Q: The target is a MerR family transcriptional regulator from Phaeodactylibacter sp., though the sequence may be only one domain of it. MerR proteins typically bind promoter DNA and switch genes in response to a signal.
Target sequence: MSIRYITIEAFSEFHEVDAHLIEEFIQFGLLEPVEQGDQPCIREEDIEPLETLLRLHSDLDINLAGLEAIMHLRRRMLGLQTRIQELERQLRWYEKRFATHRTIPEWDHEKYR
The binder is an antibody Fv, a VH paired with a VL.
Starting VH and VL: VH: QVQLQQSGPELVRPGASVKMSCKASGYNFNNFSIHWVKQRPGQALEWIGMISGFSLTPTLNQKFRGKATLNVDKSSNTAYMQLSSLTSEDSAVYYCARSGSSLSYWGQGTTLTVSS VL: DIQMTQSPASLSASVGETVTITCRASENISYRLTWYQQKQGKSPQLLVYNRNKLAEGVPSRFSGSGSGTQFSLKINSLQPEDFGGYFCQHSDSSSWTFGGGTKLEVK

In silico complex, binder last:
């Protein structure tokens, strides 16, 4: 399985932005570059988040602090979604386990008599 | 069709200040920096500083701190440089240039003459 | 501060000759070296970037090479339009330093 990369220079040329802008994103902690050979690169999984940062910057004129806050909130939201999925999986496991060893309580029949 | 259009020549007296402009067109101004470069007649290019279209924070060559002030008006896509306390050593052509991986686009230059 | 030492400061050559201009950085700048050409009375023009990539429209007789602290611009088979000034430049997030320049004159 190959890992795809794009150099910061190539990414910047494609998106018509200054490579220095991407370097400022890195210095502010908005993404972590990977070095391949003697050039800094962007991992494939970071491309979409970086494109989102560029749209927010270019279209909405959001500064570095605003971008950092947005990415922090996004990470928290994704973490909560993951936690919800995990809790739902655990709940299904318990429901399956107890459904195997349970009979339907008769109190349901009395409630509707 | 990236273009950088600089303001016209300036003749000023020693001790005065001057403000010159660099109007950018043909690209998204917020995505690039504008650099300023000094060149005295027959001499080398000298980097003065830059101002980011994104952060609006200038970065200056230490030599020009106290001499040059960089600003941007995003509504007009125009960068400005002010030079203060002018002396004859400030007589030069001043260029603006747009950064990328290198300085790919240059203005036509503004000639400053400081004369008593 | 990174200092760029460019040599020679002046060079005389004839049309058809091959010349090499050198640029040395005071510390390792990896691949971040740019060459500009400046004809008398004109703005500088980008010639070579990232040490060895030719800018749009630049003839293949120009080539850049080097790495680390030592870089060269080579011009094969000089043409009349190649005479003028040449400058190297290093750049990073906080420093954009030019070399002292080379004036290429017709012999």
What does the site look like?

A: It is mostly helical and rich in acids: E9, E13, E23 and E24 on helices, E16, D18, D38 and D61 in loops. Between them lie greasy residues, notably V17, L21, F25 and L64, with H20, H57 and S58 close by. Residues are numbered straight along each chain, not by an antibody scheme. The structures and the outcomes here are all computed, with scoring at the modelled interface; nothing is measured.

Q: Take the starting design as the parent. The first variant carries VH N31S, VH F32L and VH S99A. What do the old residues do?

A: N31 packs on V17 and hydrogen-bonds D18, H57 and S58. F32 packs on E16, V17 and D18, and S99 hydrogen-bonds D18. The variant scores far below the parent, which stays. The model no longer places the binder reliably, so there are no new contacts to read. All three substitutions shrink or remove groups that touch the target, which may be why, but they can't be separated.

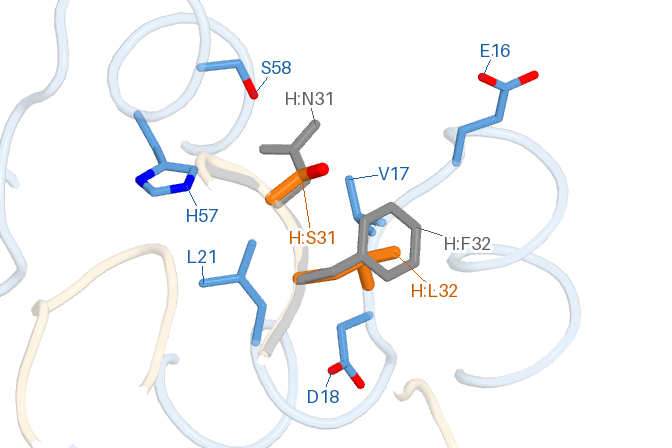
VH N31S and F32L, with old side chains gray, new ones orange and target residues E16, V17, D18, L21, H57 and S58 blue, the variant laid onto the parent's pose. Each close-up shows one of several predicted models, with close polar atoms joined by dashes; the description keeps to bonds found in a majority of the models.

Q: From the same parent, what about VH F32A with VH M50S?

A: F32 is the ring on E16, V17 and D18; M50 only comes near H20. Predicted binding is greatly reduced, and the parent is kept. Again no dependable pose emerges. Alanine gives up the whole ring, a likely contributor, though M50S is not ruled out.

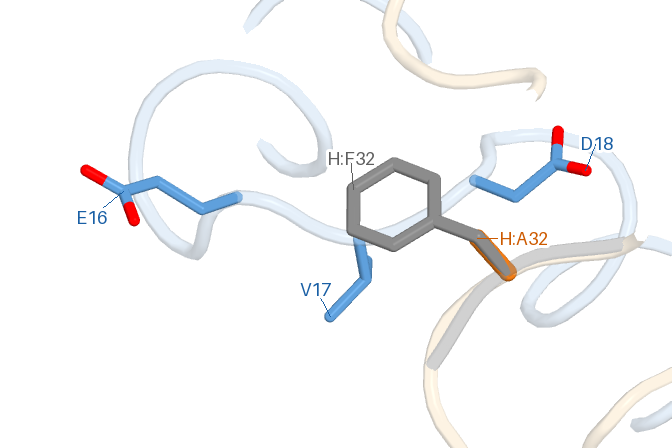
VH F32A, with target residues E16, V17 and D18.

Q: And VL S94T, on its own?

A: S94 has no lasting contact with the target. Predicted binding is essentially unchanged, and the parent stays. T94 makes no steady contact either, which fits a position that matters little.

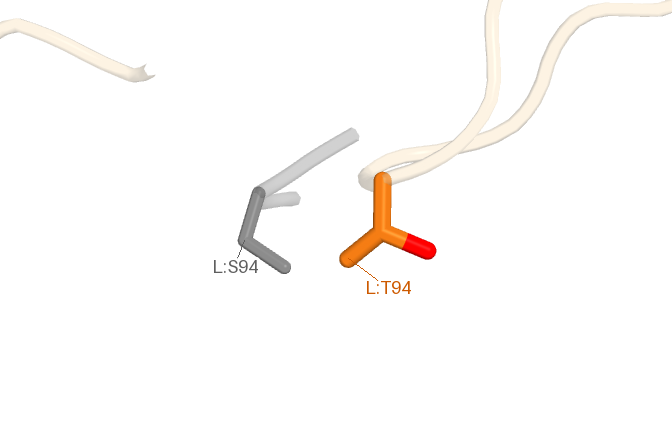
VL S94T, with no target residue close enough to be drawn.

Q: The next variant combines VH N31L, VH S33N and VL Y49F. What is at stake?

A: N31 has its packing on V17 and its hydrogen bonds to D18, H57 and S58. S33 bonds D18 through its backbone, and VL Y49 sits loosely by E13. This variant is predicted to bind far worse, so the parent holds. The new residues cannot be placed with confidence. Leucine cannot replace asparagine's side-chain hydrogen bonds, which may contribute, but the three changes are entangled.

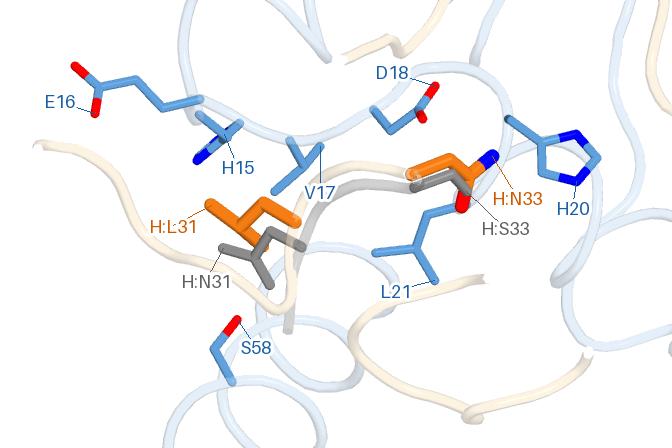
VH N31L and S33N, with target residues H15, E16, V17, D18, H20, L21 and S58, the variant laid onto the parent's pose.

Q: VH S99 hydrogen-bonds D18. Does S99R, a positive charge beside an acid, change anything?

A: Very little: the variant scores about level with the parent, which is retained. R99 is modelled only loosely near D18, with no salt bridge. Elsewhere VH S102 gains a hydrogen bond to E13 and VL Y31 one to Q39, while VL R32 loses its salt bridge with E23. These gains and losses may roughly cancel.

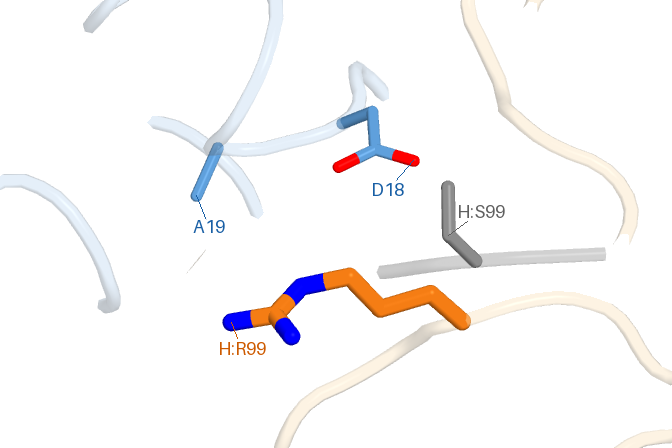
VH S99R, with target residues D18 and A19.

Q: Nearby, VH S101 only grazes E9. What of S101Y?

A: No real change in predicted binding, and the parent remains. Y101 does pack on E9 and A19, and its side chain hydrogen-bonds the backbone of E9. The contacts don't explain why this brings no gain.

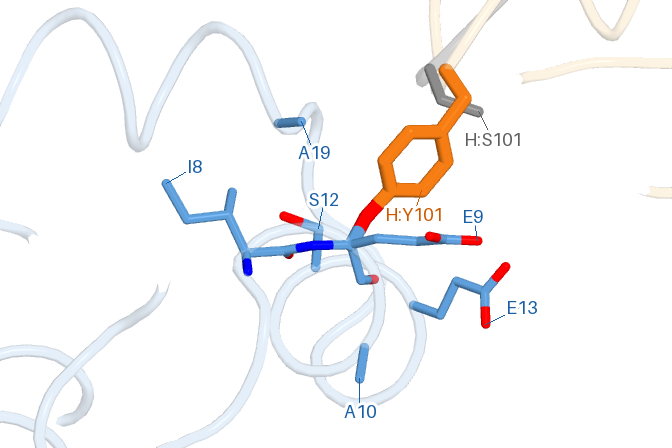
VH S101Y, with target residues I8, E9, A10, S12, E13 and A19.

Q: Now three together: VH S55N, VH G100Y and VL S93I.

A: All three old residues make only light contact: S55 near E24, G100 near D18, S93 near H20, E23 and Q27. The variant is predicted to weaken binding severely, and the parent stands. Its pose is not trustworthy. Each new side chain is larger than the old one, so crowding is possible, but no single substitution can be blamed.

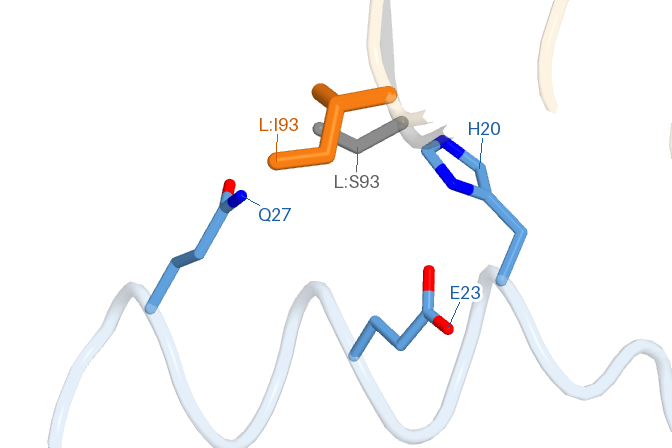
VL S93I, with target residues H20, E23 and Q27, the variant laid onto the parent's pose.

Q: VH F32Y with VH F54I keeps one ring and removes another. What happens?

A: F32 packs on E16, V17 and D18, while F54 packs on L21, H57, N63 and L64. The pair scores much the same as the parent, which is not replaced. Y32 keeps all three packing contacts and its side chain adds a hydrogen bond to the backbone of E16. I54 packs on L21, E24, F25, H57 and L64, and VH S52 and S55 both gain hydrogen bonds to E24. Position 54 seems to accept a greasy side chain without a ring.

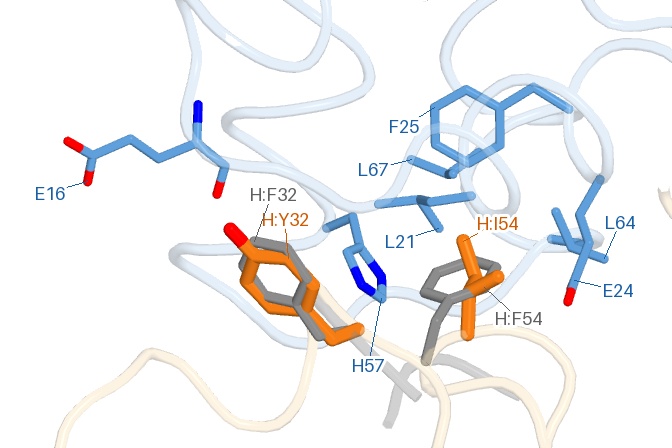
VH F54I and F32Y, with target residues E16, L21, E24, F25, H57, L64 and L67.

Q: Consider VH S33N, VL R32D and VL Y49I.

A: S33 bonds D18 through its backbone, VL R32 forms a salt bridge with E23, and Y49 lies near E13. Predicted binding drops far below the parent's, so none of the three is adopted. The pose is unreliable. R32D puts a negative charge where a positive one met E23, a plausible source of repulsion, though the other two changes may share in the loss.

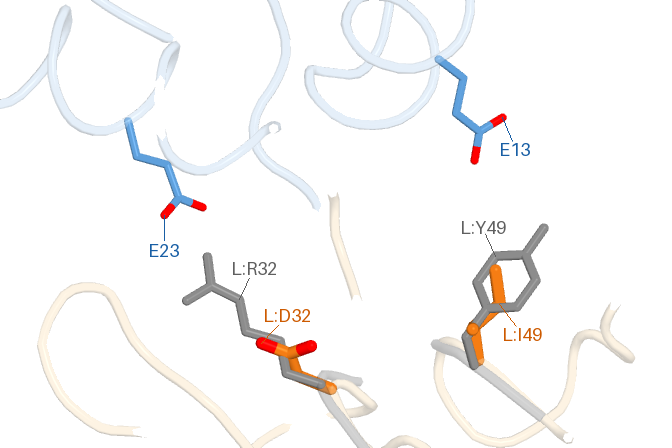
VL R32D and Y49I, with target residues E13 and E23, the variant laid onto the parent's pose.

Q: VH F54V with VL S91D?

A: F54 packs on L21, H57, N63 and L64; S91 has no steady contact. This variant is predicted to bind better, and it becomes the parent, with V54 and D91 carried forward. V54 packs on L21, F25, H57 and L64, D91 hydrogen-bonds H20, and VH S52 gains a hydrogen bond to E24. The new polar contacts may help, but the credit can't be divided between the two.

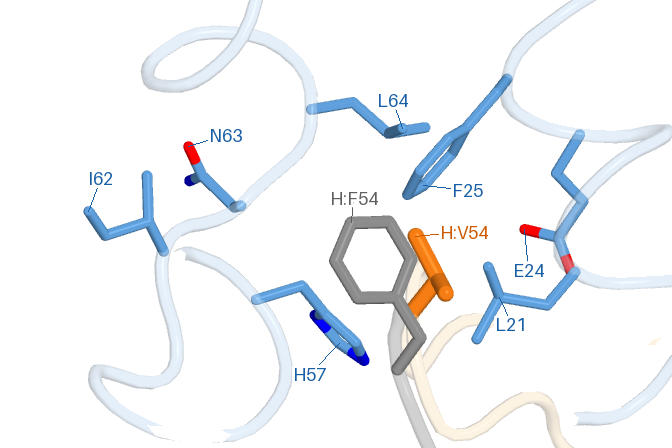
VH F54V, with target residues L21, E24, F25, H57, I62, N63 and L64.

Q: On that new parent, try VH S33I, VH G53L and VH G100S.

A: S33 offers its backbone bond to D18, G53 merely approaches H57, and G100 lies near D18, A19 and H20. Predicted binding is improved, so I33, L53 and S100 join the parent. I33 keeps the backbone bond and now packs on D18 and H20. S100 gains a backbone-to-backbone bond with A19, L53 still only approaches H57, and N31 loses its bond to S58. The extra greasy surface at 33 is a reasonable explanation, but the three arrived together.

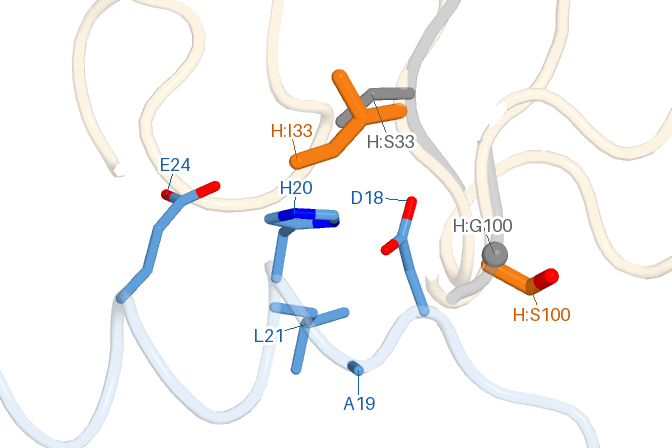
VH S33I and G100S, with target residues D18, A19, H20, L21 and E24.

Q: What if VH V54 goes back to phenylalanine, V54F, alongside VH F32T?

A: V54 packs on E24, F25, H57 and L64, and F32 on E16, V17 and D18. The variant is predicted to bind far worse; the parent keeps V54 and F32. No credible pose is returned. T32 lacks the ring that F32 lays on the loop, which may matter, but V54F is not cleared.

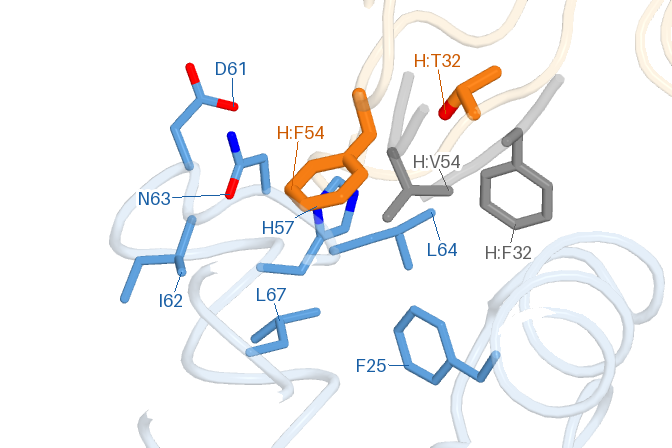
VH V54F and F32T, with target residues F25, H57, D61, I62, N63, L64 and L67, the variant laid onto the parent's pose.

Q: VH N30K stands alone. What does N30 do first?

A: N30 bonds H57 through its backbone, packs on H57, and its side chain hydrogen-bonds the backbone of S58. The substitution is predicted to strengthen binding, and K30 enters the parent. K30 keeps both hydrogen bonds, packs on S58 and adds a salt bridge with D61. VH K74 loses packing on D61, VL Y31 its packing on Q39, and VL Y49 a hydrogen bond to E13. The new pairing of opposite charges probably outweighs those losses.

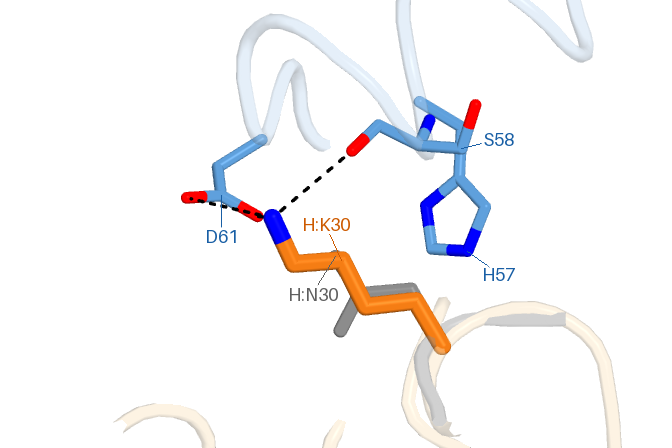
VH N30K, with target residues H57, S58 and D61.

Q: Could the charge sit at 28 instead: VH N28R with VH K30N?

A: N28 only brushes S58, while K30 has the contacts just described. The variant scores below the parent, so N28 and K30 stay. R28 hydrogen-bonds S58 and forms a salt bridge with D59, but N30 keeps only its backbone bond to H57. N31 regains its bond to S58, and K74 and Y31 regain packing on D61 and Q39. Losing the D61 salt bridge at 30 fits the drop, though R28's own effect isn't isolated.

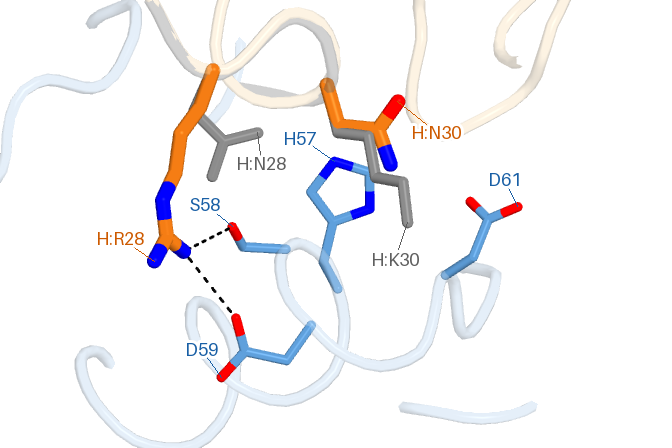
VH K30N and N28R, with target residues H57, S58, D59 and D61.

Q: VL S30N?

A: S30 has no steady contact. Predicted binding is unchanged to any meaningful degree, and the parent stays. N30 on the VL comes near D38 without a firm contact, and Y31 packs on Q39 again; neither seems to count for much.

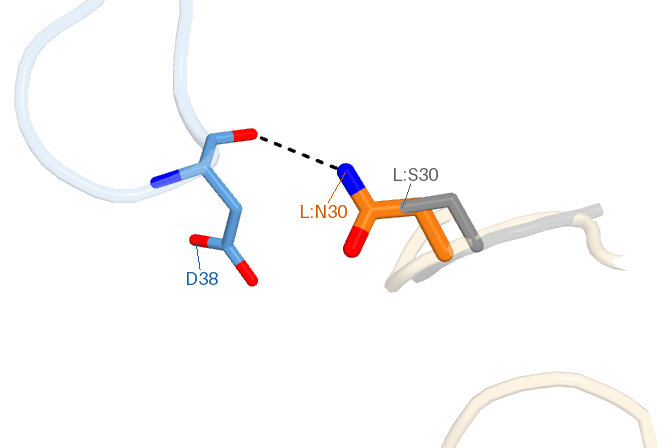
VL S30N, with target residue D38.

Q: Next, VH V54L with VL K53R, both conservative.

A: V54 packs on L21, F25, H57 and L64; K53 packs on E9 and forms a salt bridge with it. The variant scores level with the parent, which is kept. L54 adds E24 to the packing and R53 keeps the salt bridge. I33, K74 and Y31 also gain packing, on L21, D61 and Q39. Greasy character at 54 and positive charge at 53 are both preserved, which suits the flat result.

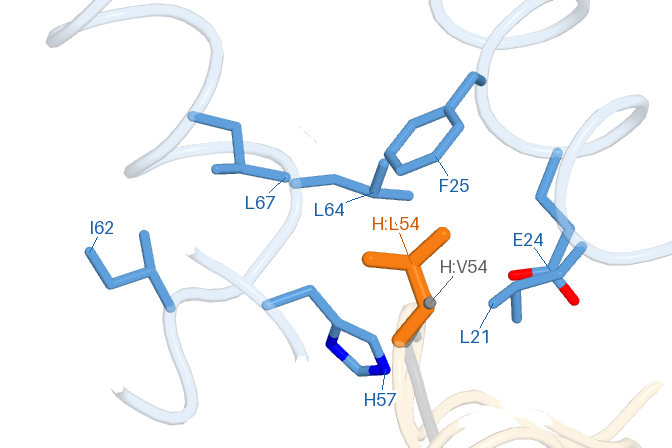
VH V54L, with target residues L21, E24, F25, H57, I62, L64 and L67.

Q: VL W96 packs on H20. What about W96Y?

A: It is predicted to bind worse, so W96 stays in the parent. Y96 hydrogen-bonds H20 instead of packing on it, and hydrogen bonds from VH S101 to H20 and VL S93 to Q27 disappear. Tyrosine's smaller aromatic surface is a likely factor.

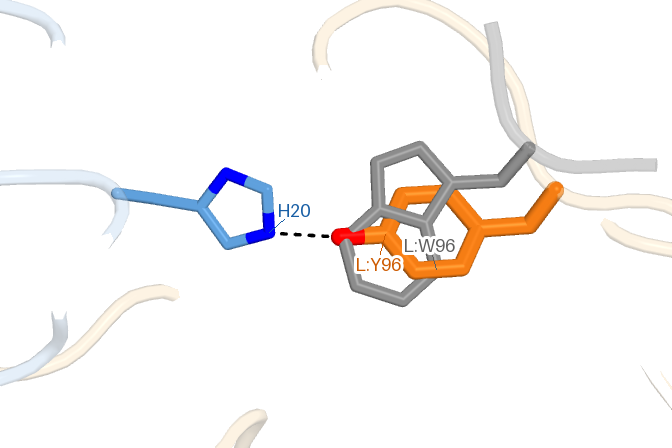
VL W96Y, with target residue H20.

Q: And VH F32G, VH I33F and VL Y49N together?

A: F32 packs on E16, V17 and D18. I33 packs on D18 and H20 and bonds D18 through its backbone, while Y49 sits near E9 and E13. Predicted binding is drastically reduced, and the parent survives. The pose can't be relied on. Glycine leaves no side chain to cover the loop, a probable part of the problem, but the effects are mixed.

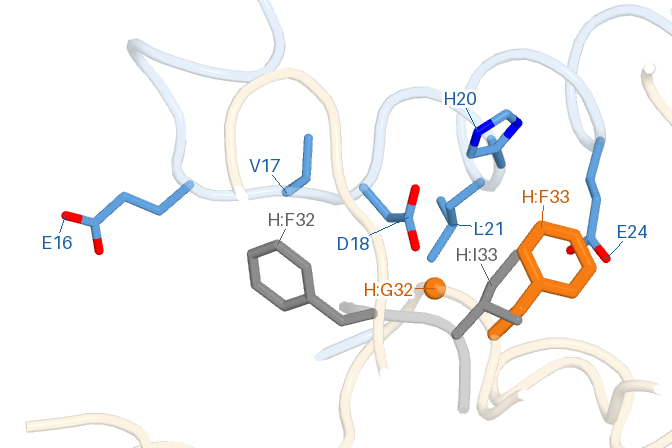
VH I33F and F32G, with target residues E16, V17, D18, H20, L21 and E24, the variant laid onto the parent's pose.

Q: Which design is best overall?

A: The parent carrying VH N30K, S33I, G53L, F54V and G100S with VL S91D. It is predicted to bind far better than the start, with moderate confidence in its interface.
Final VH and VL: VH: QVQLQQSGPELVRPGASVKMSCKASGYNFKNFIIHWVKQRPGQALEWIGMISLVSLTPTLNQKFRGKATLNVDKSSNTAYMQLSSLTSEDSAVYYCARSSSSLSYWGQGTTLTVSS VL: DIQMTQSPASLSASVGETVTITCRASENISYRLTWYQQKQGKSPQLLVYNRNKLAEGVPSRFSGSGSGTQFSLKINSLQPEDFGGYFCQHDDSSSWTFGGGTKLEVK

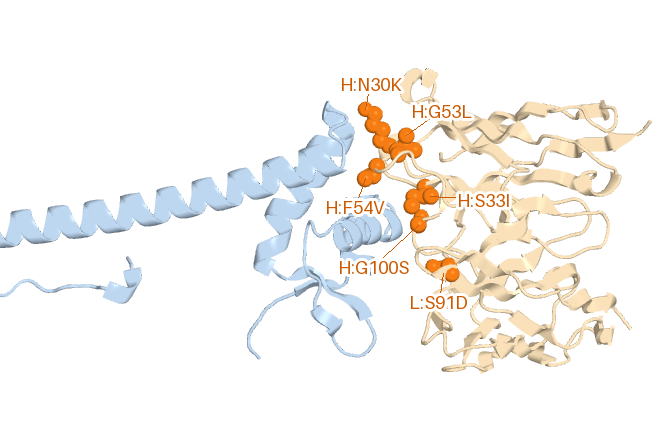
The whole final complex, target pale blue and binder pale orange, with side chains that differ from the start as orange spheres.

Q: So what does this target want from a binder?

A: The predictions favor positive charge facing its acids. VH K30 toward D61 has the clearest support, since it helps alone and its removal accompanies a loss. VH K74 also meets D61, and VL R32, R51 and K53 meet E23, D38 and E9. Arginine seems to serve at VL 53 too, but charge must land well: VH S99R gains nothing.

They also favor an aromatic ring at VH 32. Tyrosine is tolerated there, while every variant with leucine, alanine, threonine or glycine fails badly, always alongside other changes. VH 54 suits a medium-sized greasy side chain against L21, F25 and L64, and VH 33 appears to suit isoleucine, though neither gain was isolated. VL 96 favors tryptophan over tyrosine against H20.

What to avoid is an acid at VL 32, and, more tentatively, replacing VH N31 or VL Y49 or putting tyrosine at VH 100; those were tried only in mixed variants. VL 30 and 94 look like poor places to seek gains.